# Mutating a nanobody against a NIPSNAP domain-containing protein

The starting design was a 115-residue nanobody (VHH) set against a largely helical face of its target, a NIPSNAP domain-containing protein. All structures and effects on binding here were computed by a model, with nothing measured.

Target sequence: MNLTCFIRYQIDPFQREAFQAYAEHWGRIIPRCGGHLLGYFLPHEGSNDIAWGLIGFDGLAAYEAYRARLKADPEGRENFQRAQRGRFILREERSFCEGVPGTLNLQPR

Starting nanobody: QVQLQESGGGLVQPGGSLRLSCAASGSILSLYDVGWYRQPPGKQREWVATIFRSGSIYYADSVKGRFAISRDNAKNTVYLQMNDLKPEDTAVYYCNAQRGPRESWGQGTQVTVSS

Numbering runs sequentially along each chain, not by an antibody scheme. The nanobody's CDR2 lay along a target helix, with Ser54 and Ser56 hydrogen-bonded to the target's Glu64, and Phe52 and Tyr58 resting on the stretch from Glu64 to Lys71. Asp33 in CDR1 formed a salt bridge with the target's Arg67. Framework residues Tyr37, Trp47 and Thr50, along with Gln98 and Glu103 in CDR3, covered the target's Lys71, Ala72, Arg77 and Phe80.

## Lysine in place of Arg99

The candidate with lysine at CDR3 position 99 ranked about level with the starting design. Neither side chain made lasting contact with the target, and the charge stayed positive, so the interface probably changed little.

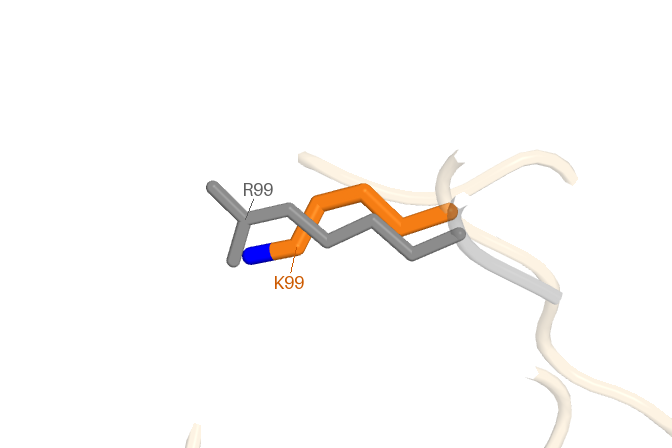
Lysine in place of Arg99, with no target residue near enough to draw; close-ups show old side chains in gray, new ones in orange and target residues in blue. Here and below, any dashes link polar atoms that lie close in one sampled model; the text counts only contacts that most of the models share.

## Alanine in place of Pro101

Alanine at CDR3 position 101 also left the ranking essentially unchanged. Like proline, it only grazed the target's Phe80, Gln84 and Glu92. The nanobody's Tyr58 gained a hydrogen bond to the backbone of the target's Ala65, without evident benefit.

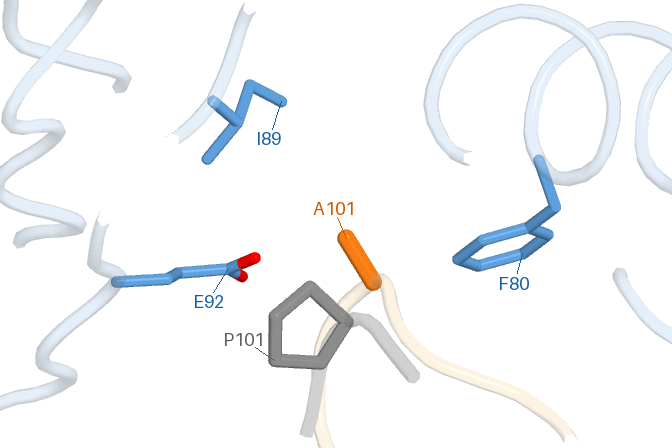
Alanine in place of Pro101, near the target's Phe80, Ile89 and Glu92.

## Asparagine in place of Pro101

With asparagine at 101, the nanobody ranked higher and became the best design so far. Proline's glancing contacts gave way to a backbone hydrogen bond with the target's Gln84. Removing the proline ring could hardly be the whole explanation, since alanine had done that too. The polar side chain may have helped the loop settle against the target.

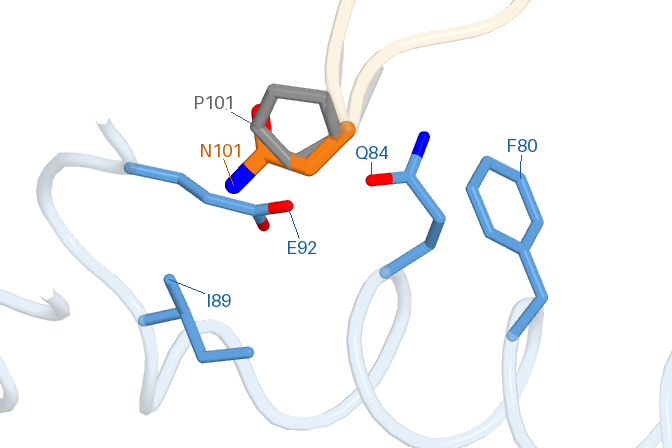
Asparagine in place of Pro101, with the target's Phe80, Gln84, Ile89 and Glu92.

## Glutamate in place of Asp33

Glutamate at CDR1 position 33 was predicted to bind more tightly, and it was carried forward with Asn101. Aspartate had paired only with the target's Arg67, whereas glutamate formed salt bridges with both Arg67 and Lys71. These sit one helical turn apart, and the extra methylene probably let one carboxylate reach both. The nanobody's Trp47 also gained contact with the target's Ala68, as did Asn101 with the target's Glu92.

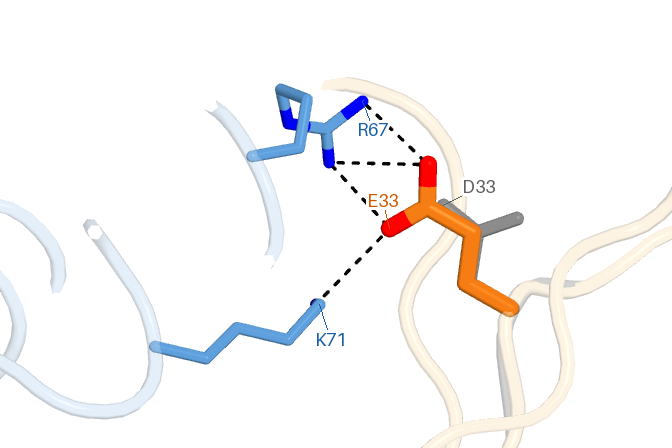
Glutamate in place of Asp33, beside the target's Arg67 and Lys71.

## Tryptophan in place of Phe52

Tryptophan at CDR2 position 52 ranked far lower than the best design so far. Phenylalanine had lain across the target's Glu64, Arg67, Ala68 and Lys71, but tryptophan kept only Arg67 and Lys71. The larger ring touched less of the helix, suggesting that it could not sit as snugly.

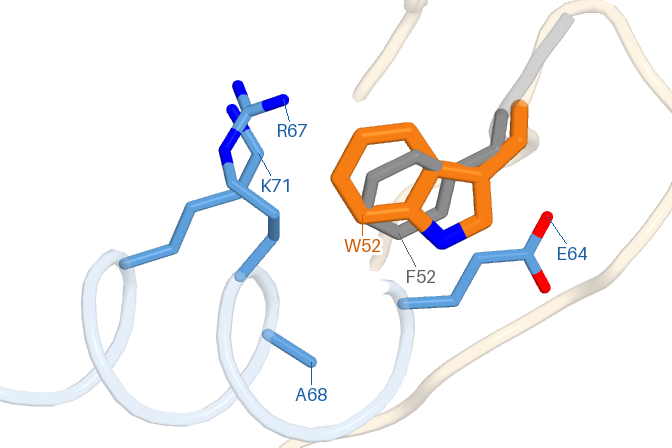
Tryptophan in place of Phe52, with the target's Glu64, Arg67, Ala68 and Lys71.

## Tryptophan in place of Gly100

Putting tryptophan at CDR3 position 100 made no real difference to the ranking. Glycine had no persistent target contact, and tryptophan merely brushed the target's Glu92. There seemed to be room for the bulk, but little for it to grip.

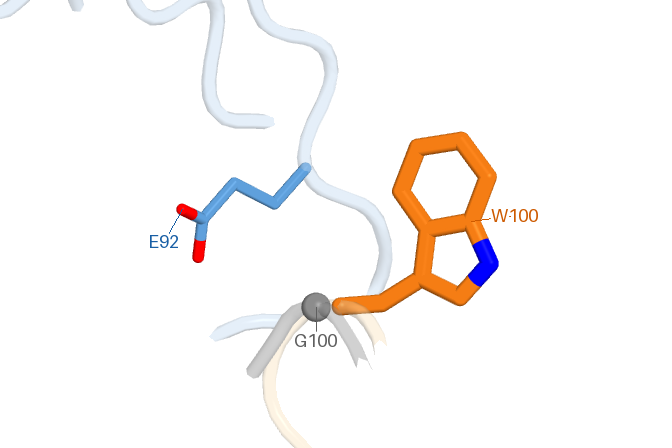
Tryptophan in place of Gly100, near the target's Glu92.

## Isoleucine in place of Phe52, methionine in place of Tyr58

The candidate carrying Ile52 and Met58 was much less likely to bind, by the model, which could not place it reliably. The two original rings had together covered the target's Glu64, Ala65, Arg67, Ala68 and Lys71. Aliphatic side chains may have been poor substitutes for those flat faces, though the blame could not be divided between the mutations.

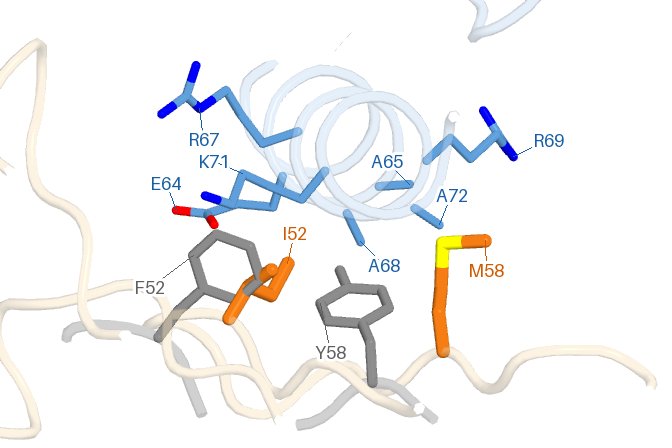
Isoleucine in place of Phe52 and methionine in place of Tyr58, along the target's Glu64, Ala65, Arg67, Ala68 and Lys71.

## Aspartate in place of Ser56

Aspartate at CDR2 position 56 ranked about the same as the best design so far, and serine stayed. Serine's hydrogen bond to the target's Glu64 was replaced by contact between two negative side chains, normally an unfavorable pairing. The nanobody's Tyr58 picked up a hydrogen bond to that glutamate, which may have compensated, while Asn101 lost contact with the target's Glu92.

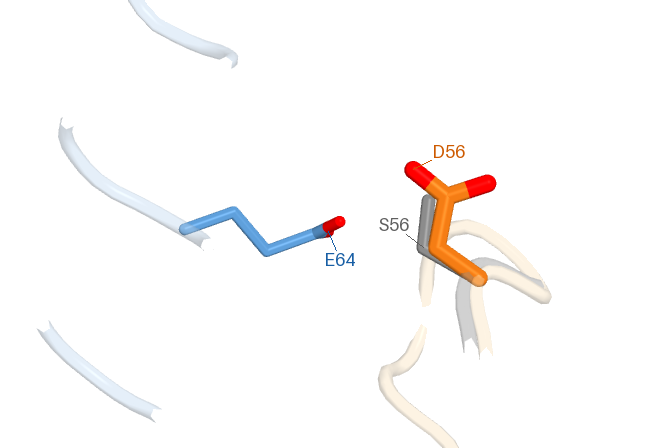
Aspartate in place of Ser56, next to the target's Glu64.

## Arginine in place of Glu33

Arginine at 33 was predicted to bind far more weakly. Glutamate had bridged the target's Arg67 and Lys71, and with the charge reversed, no dependable binding arrangement emerged. The likely cause was a positive side chain facing two others where there had been two salt bridges.

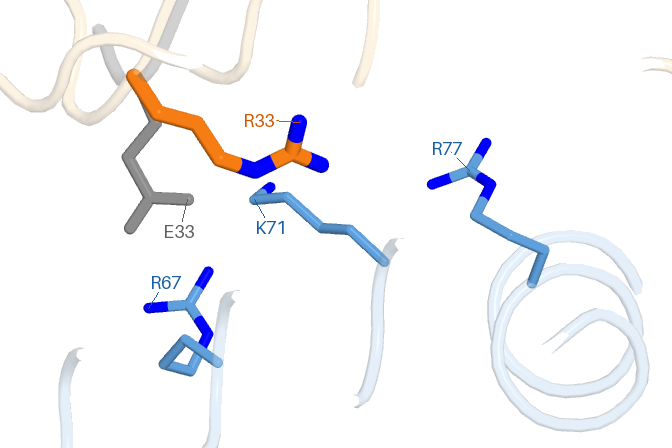
Arginine in place of Glu33, laid onto the earlier design's pose, with the target's Arg67, Lys71 and Arg77.

## Threonine in place of Ser54

The ranking held steady with threonine at CDR2 position 54. Its hydroxyl bonded to the target's Glu64 just as serine's had, and the added methyl brought no new contact. The nanobody's Asn101 lost touch with the target's Glu92, at no apparent cost.

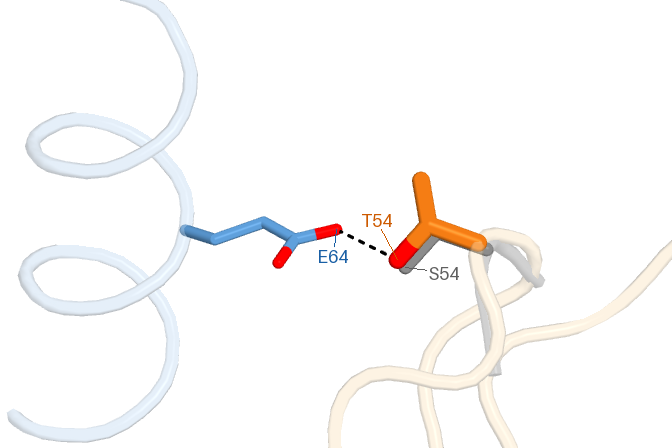
Threonine in place of Ser54, beside the target's Glu64.

## Proline in place of Tyr32, arginine in place of Ser54

With Pro32 and Arg54 together, the candidate ranked far higher and became the best design so far. Arginine turned serine's hydrogen bond with the target's Glu64 into a salt bridge and also lay against the target's Leu60, a good use of its charged tip and long aliphatic stem. Neither tyrosine nor proline at CDR1 position 32 made steady target contact, but proline could have stiffened the loop, so the gain belonged to the pair.

The rest of the interface shifted too. The nanobody's Glu33 now nestled against the target's Arg67 and Lys71 as well as pairing with their charges, and Tyr37 regained a hydrogen bond to the target's Arg77. In exchange, the nanobody's Phe52, Asn101 and Glu103 gave up contacts with the target's Ala68, Gln84 and Phe80, respectively.

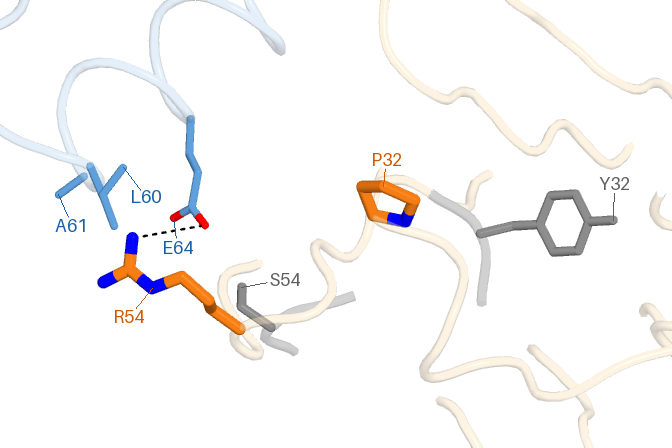
Proline in place of Tyr32 and arginine in place of Ser54, with the target's Leu60, Ala61 and Glu64.

## Tyrosine in place of both Glu33 and Arg54

Tyrosines at 33 and 54 made the nanobody much less likely to bind, by the model, and left its position on the target uncertain. Neutral rings could not reproduce the salt bridges to the target's Arg67, Lys71 and Glu64. That loss plausibly explained the drop, although neither tyrosine was tried alone.

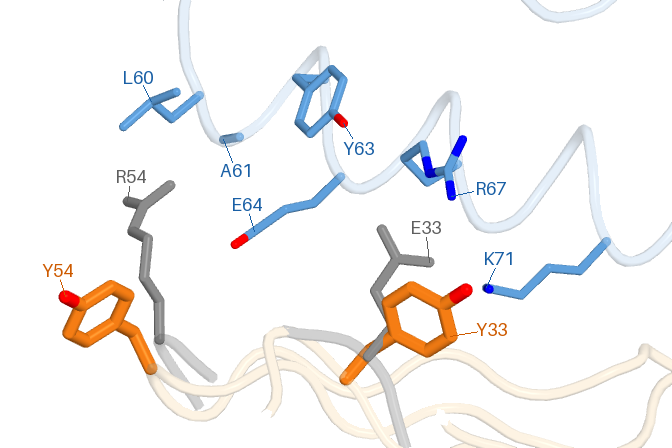
Tyrosine in place of Glu33 and Arg54, laid onto the earlier design's pose, with the target's Leu60, Glu64, Arg67 and Lys71.

## Aspartate in place of Phe52

Aspartate at 52 ranked far lower. Phenylalanine had been resting on the target's Glu64 and Arg67, but this candidate docked differently, with aspartate only skimming the target's Arg28. A short acid presumably could not replace the ring's surface, and it might also have been repelled by that glutamate.

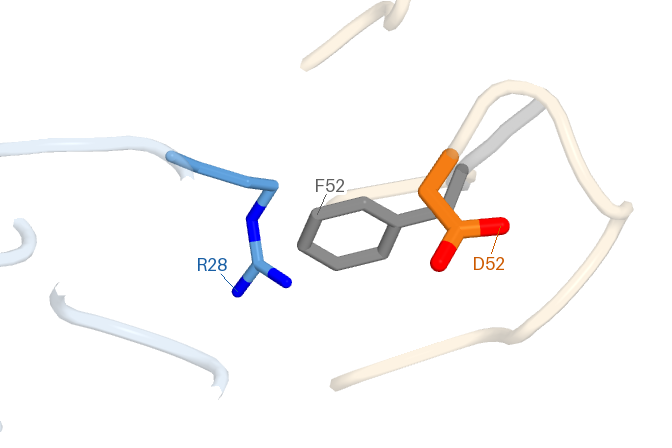
Aspartate in place of Phe52, with the old binder laid onto the new pose, near the target's Arg28.

## Phenylalanine in place of Tyr58

Predicted binding was about the same with phenylalanine at CDR2 position 58, and tyrosine was retained. Both rings covered the target's Glu64, Ala65 and Ala68, which suggested that the hydroxyl was dispensable. Alanines leave a helix surface low and open, well suited to a flat ring.

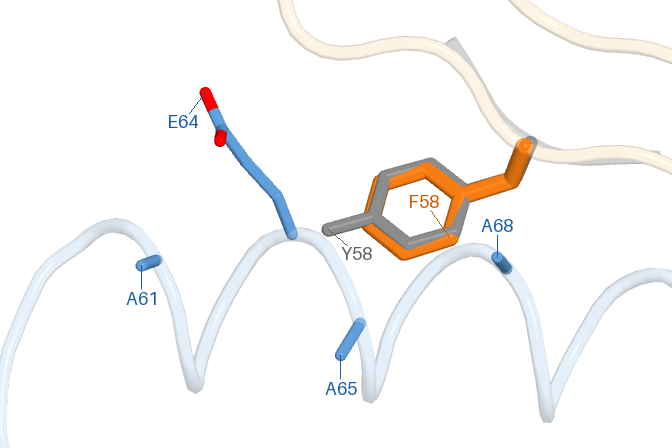
Phenylalanine in place of Tyr58, with the target's Ala61, Glu64, Ala65 and Ala68.

## Aspartate in place of Glu33

Returning to aspartate at 33 dropped the candidate far below the best design so far in the ranking. The shorter acid kept the salt bridge to the target's Arg67 but lost the one to Lys71, along with its close fit against both. The nanobody's Tyr37 and Gly100 lost hydrogen bonds to the target's Arg77 and Arg67, and Arg54 left the target's Leu60. Contacts gained by the nanobody's Phe52 and Glu103 did not make up for this. Reach evidently mattered as well as charge.

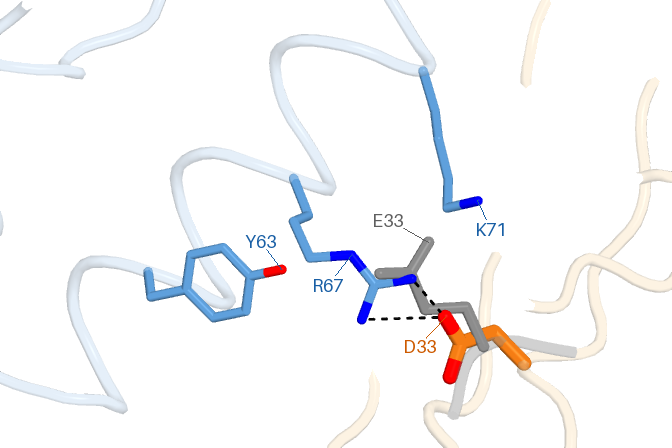
Aspartate in place of Glu33, with the target's Tyr63, Arg67 and Lys71.

## Tryptophan in place of Tyr58

The Trp58 candidate was predicted to bind much more weakly. Tyrosine had lain over the target's Glu64, Ala65 and Ala68, while tryptophan yielded no trustworthy placement. Since phenylalanine had been tolerated, the double ring's size or shape was the likelier problem than the missing hydroxyl.

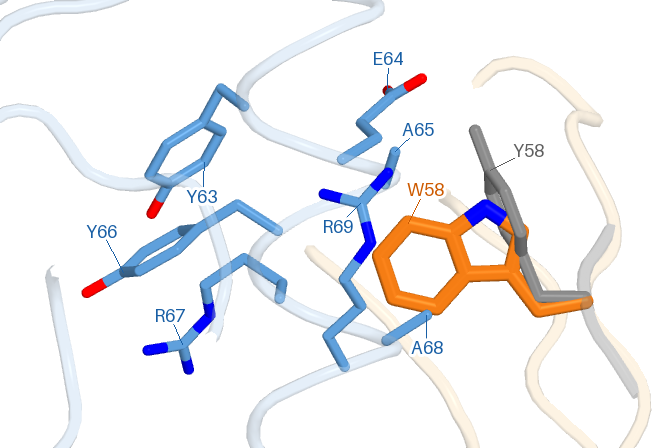
Tryptophan in place of Tyr58, laid onto the earlier design's pose, with the target's Glu64, Ala65 and Ala68.

## Threonine in place of Asn101

Threonine at 101 ranked on a par with asparagine, which stayed. By this stage asparagine touched the target's Ile89 and Glu92 and made a backbone hydrogen bond to the latter. Threonine lost Ile89 but kept the Glu92 contacts and added another hydrogen bond there, apparently an even trade.

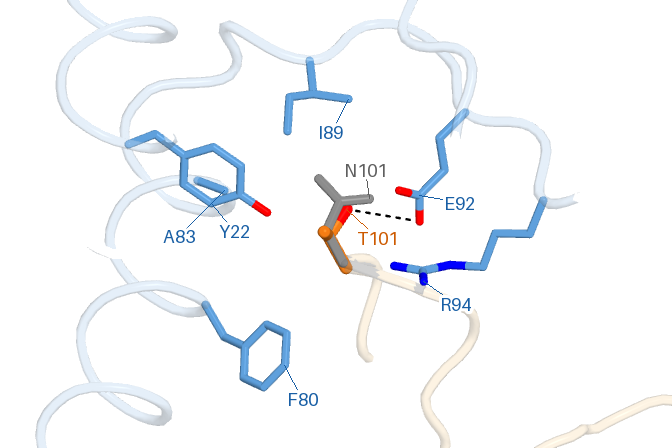
Threonine in place of Asn101, with the target's Phe80, Ile89, Glu92 and Arg94.

## Serine in place of Phe52

With serine at 52, the nanobody was far less likely to bind, by the model. The ring that had rested on the target's Glu64 and Arg67 was gone, and no convincing complex was found. As serine is small and uncharged, the loss pointed to a need for phenylalanine's surface itself.

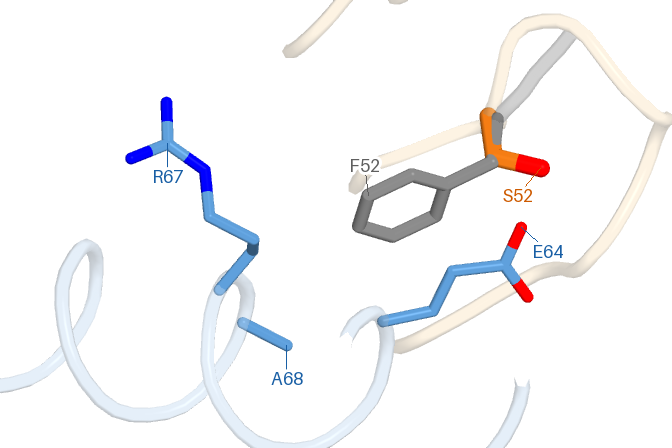
Serine in place of Phe52, laid onto the earlier design's pose, with the target's Glu64, Arg67 and Ala68.

## Aspartate in place of Asn101, isoleucine in place of Glu103

The combination of Asp101 and Ile103 ranked lower. Both kept their backbone hydrogen bonds and touched the target's Phe80. However, aspartate brought a negative charge close to the target's Glu92, and isoleucine gave up glutamate's salt bridge with the target's Arg77. The nanobody's Tyr37 lost its hold on that arginine too. Either mutation, or both, could have been responsible.

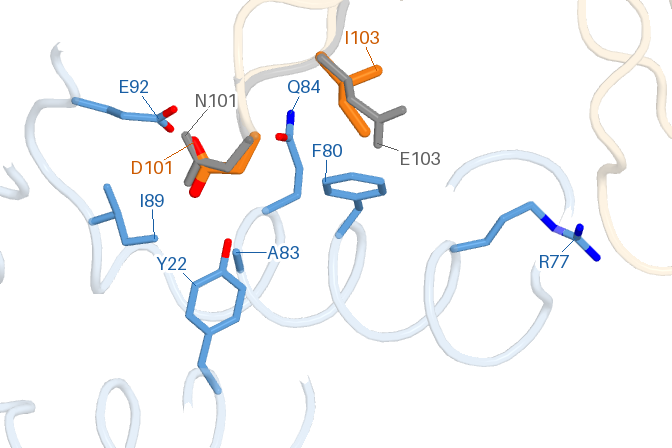
Aspartate in place of Asn101 and isoleucine in place of Glu103, with the target's Arg77, Phe80, Gln84 and Glu92.

## The best design and what the target wants

The best design overall carried Pro32, Glu33, Arg54 and Asn101. It ranked far higher than the start, and its interface was predicted with confidence.

Final nanobody: QVQLQESGGGLVQPGGSLRLSCAASGSILSLPEVGWYRQPPGKQREWVATIFRRGSIYYADSVKGRFAISRDNAKNTVYLQMNDLKPEDTAVYYCNAQRGNRESWGQGTQVTVSS

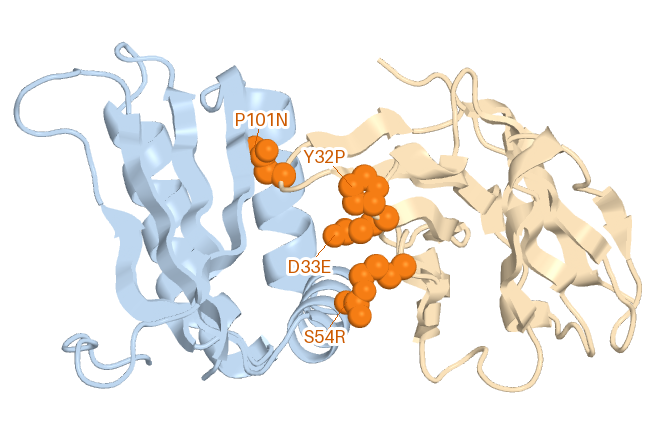
The final complex, with the target in pale blue, the nanobody in pale orange and side chains that differ from the start as orange spheres.

The predictions favored matching the charges along the target's helix. At nanobody position 33, that meant glutamate, long enough to reach both of the target's Arg67 and Lys71. At 54 they favored arginine, facing the target's Glu64 and Leu60, though it was only introduced together with Pro32.

They also favored single aromatic rings against that helix: phenylalanine at 52, and tyrosine or phenylalanine at 58. In CDR3, a neutral polar residue, asparagine or threonine, suited position 101 beside the target's Glu92. Glu103 and Tyr37 held the target's Arg77 and looked worth keeping, although neither was tested alone. Positions 56, 99 and 100 tolerated the mutations tried without gaining from them.

The choices to avoid, by these predictions, were a shorter acid or a positive charge at 33, tryptophan at 52 or 58, and a small polar or acidic residue at 52.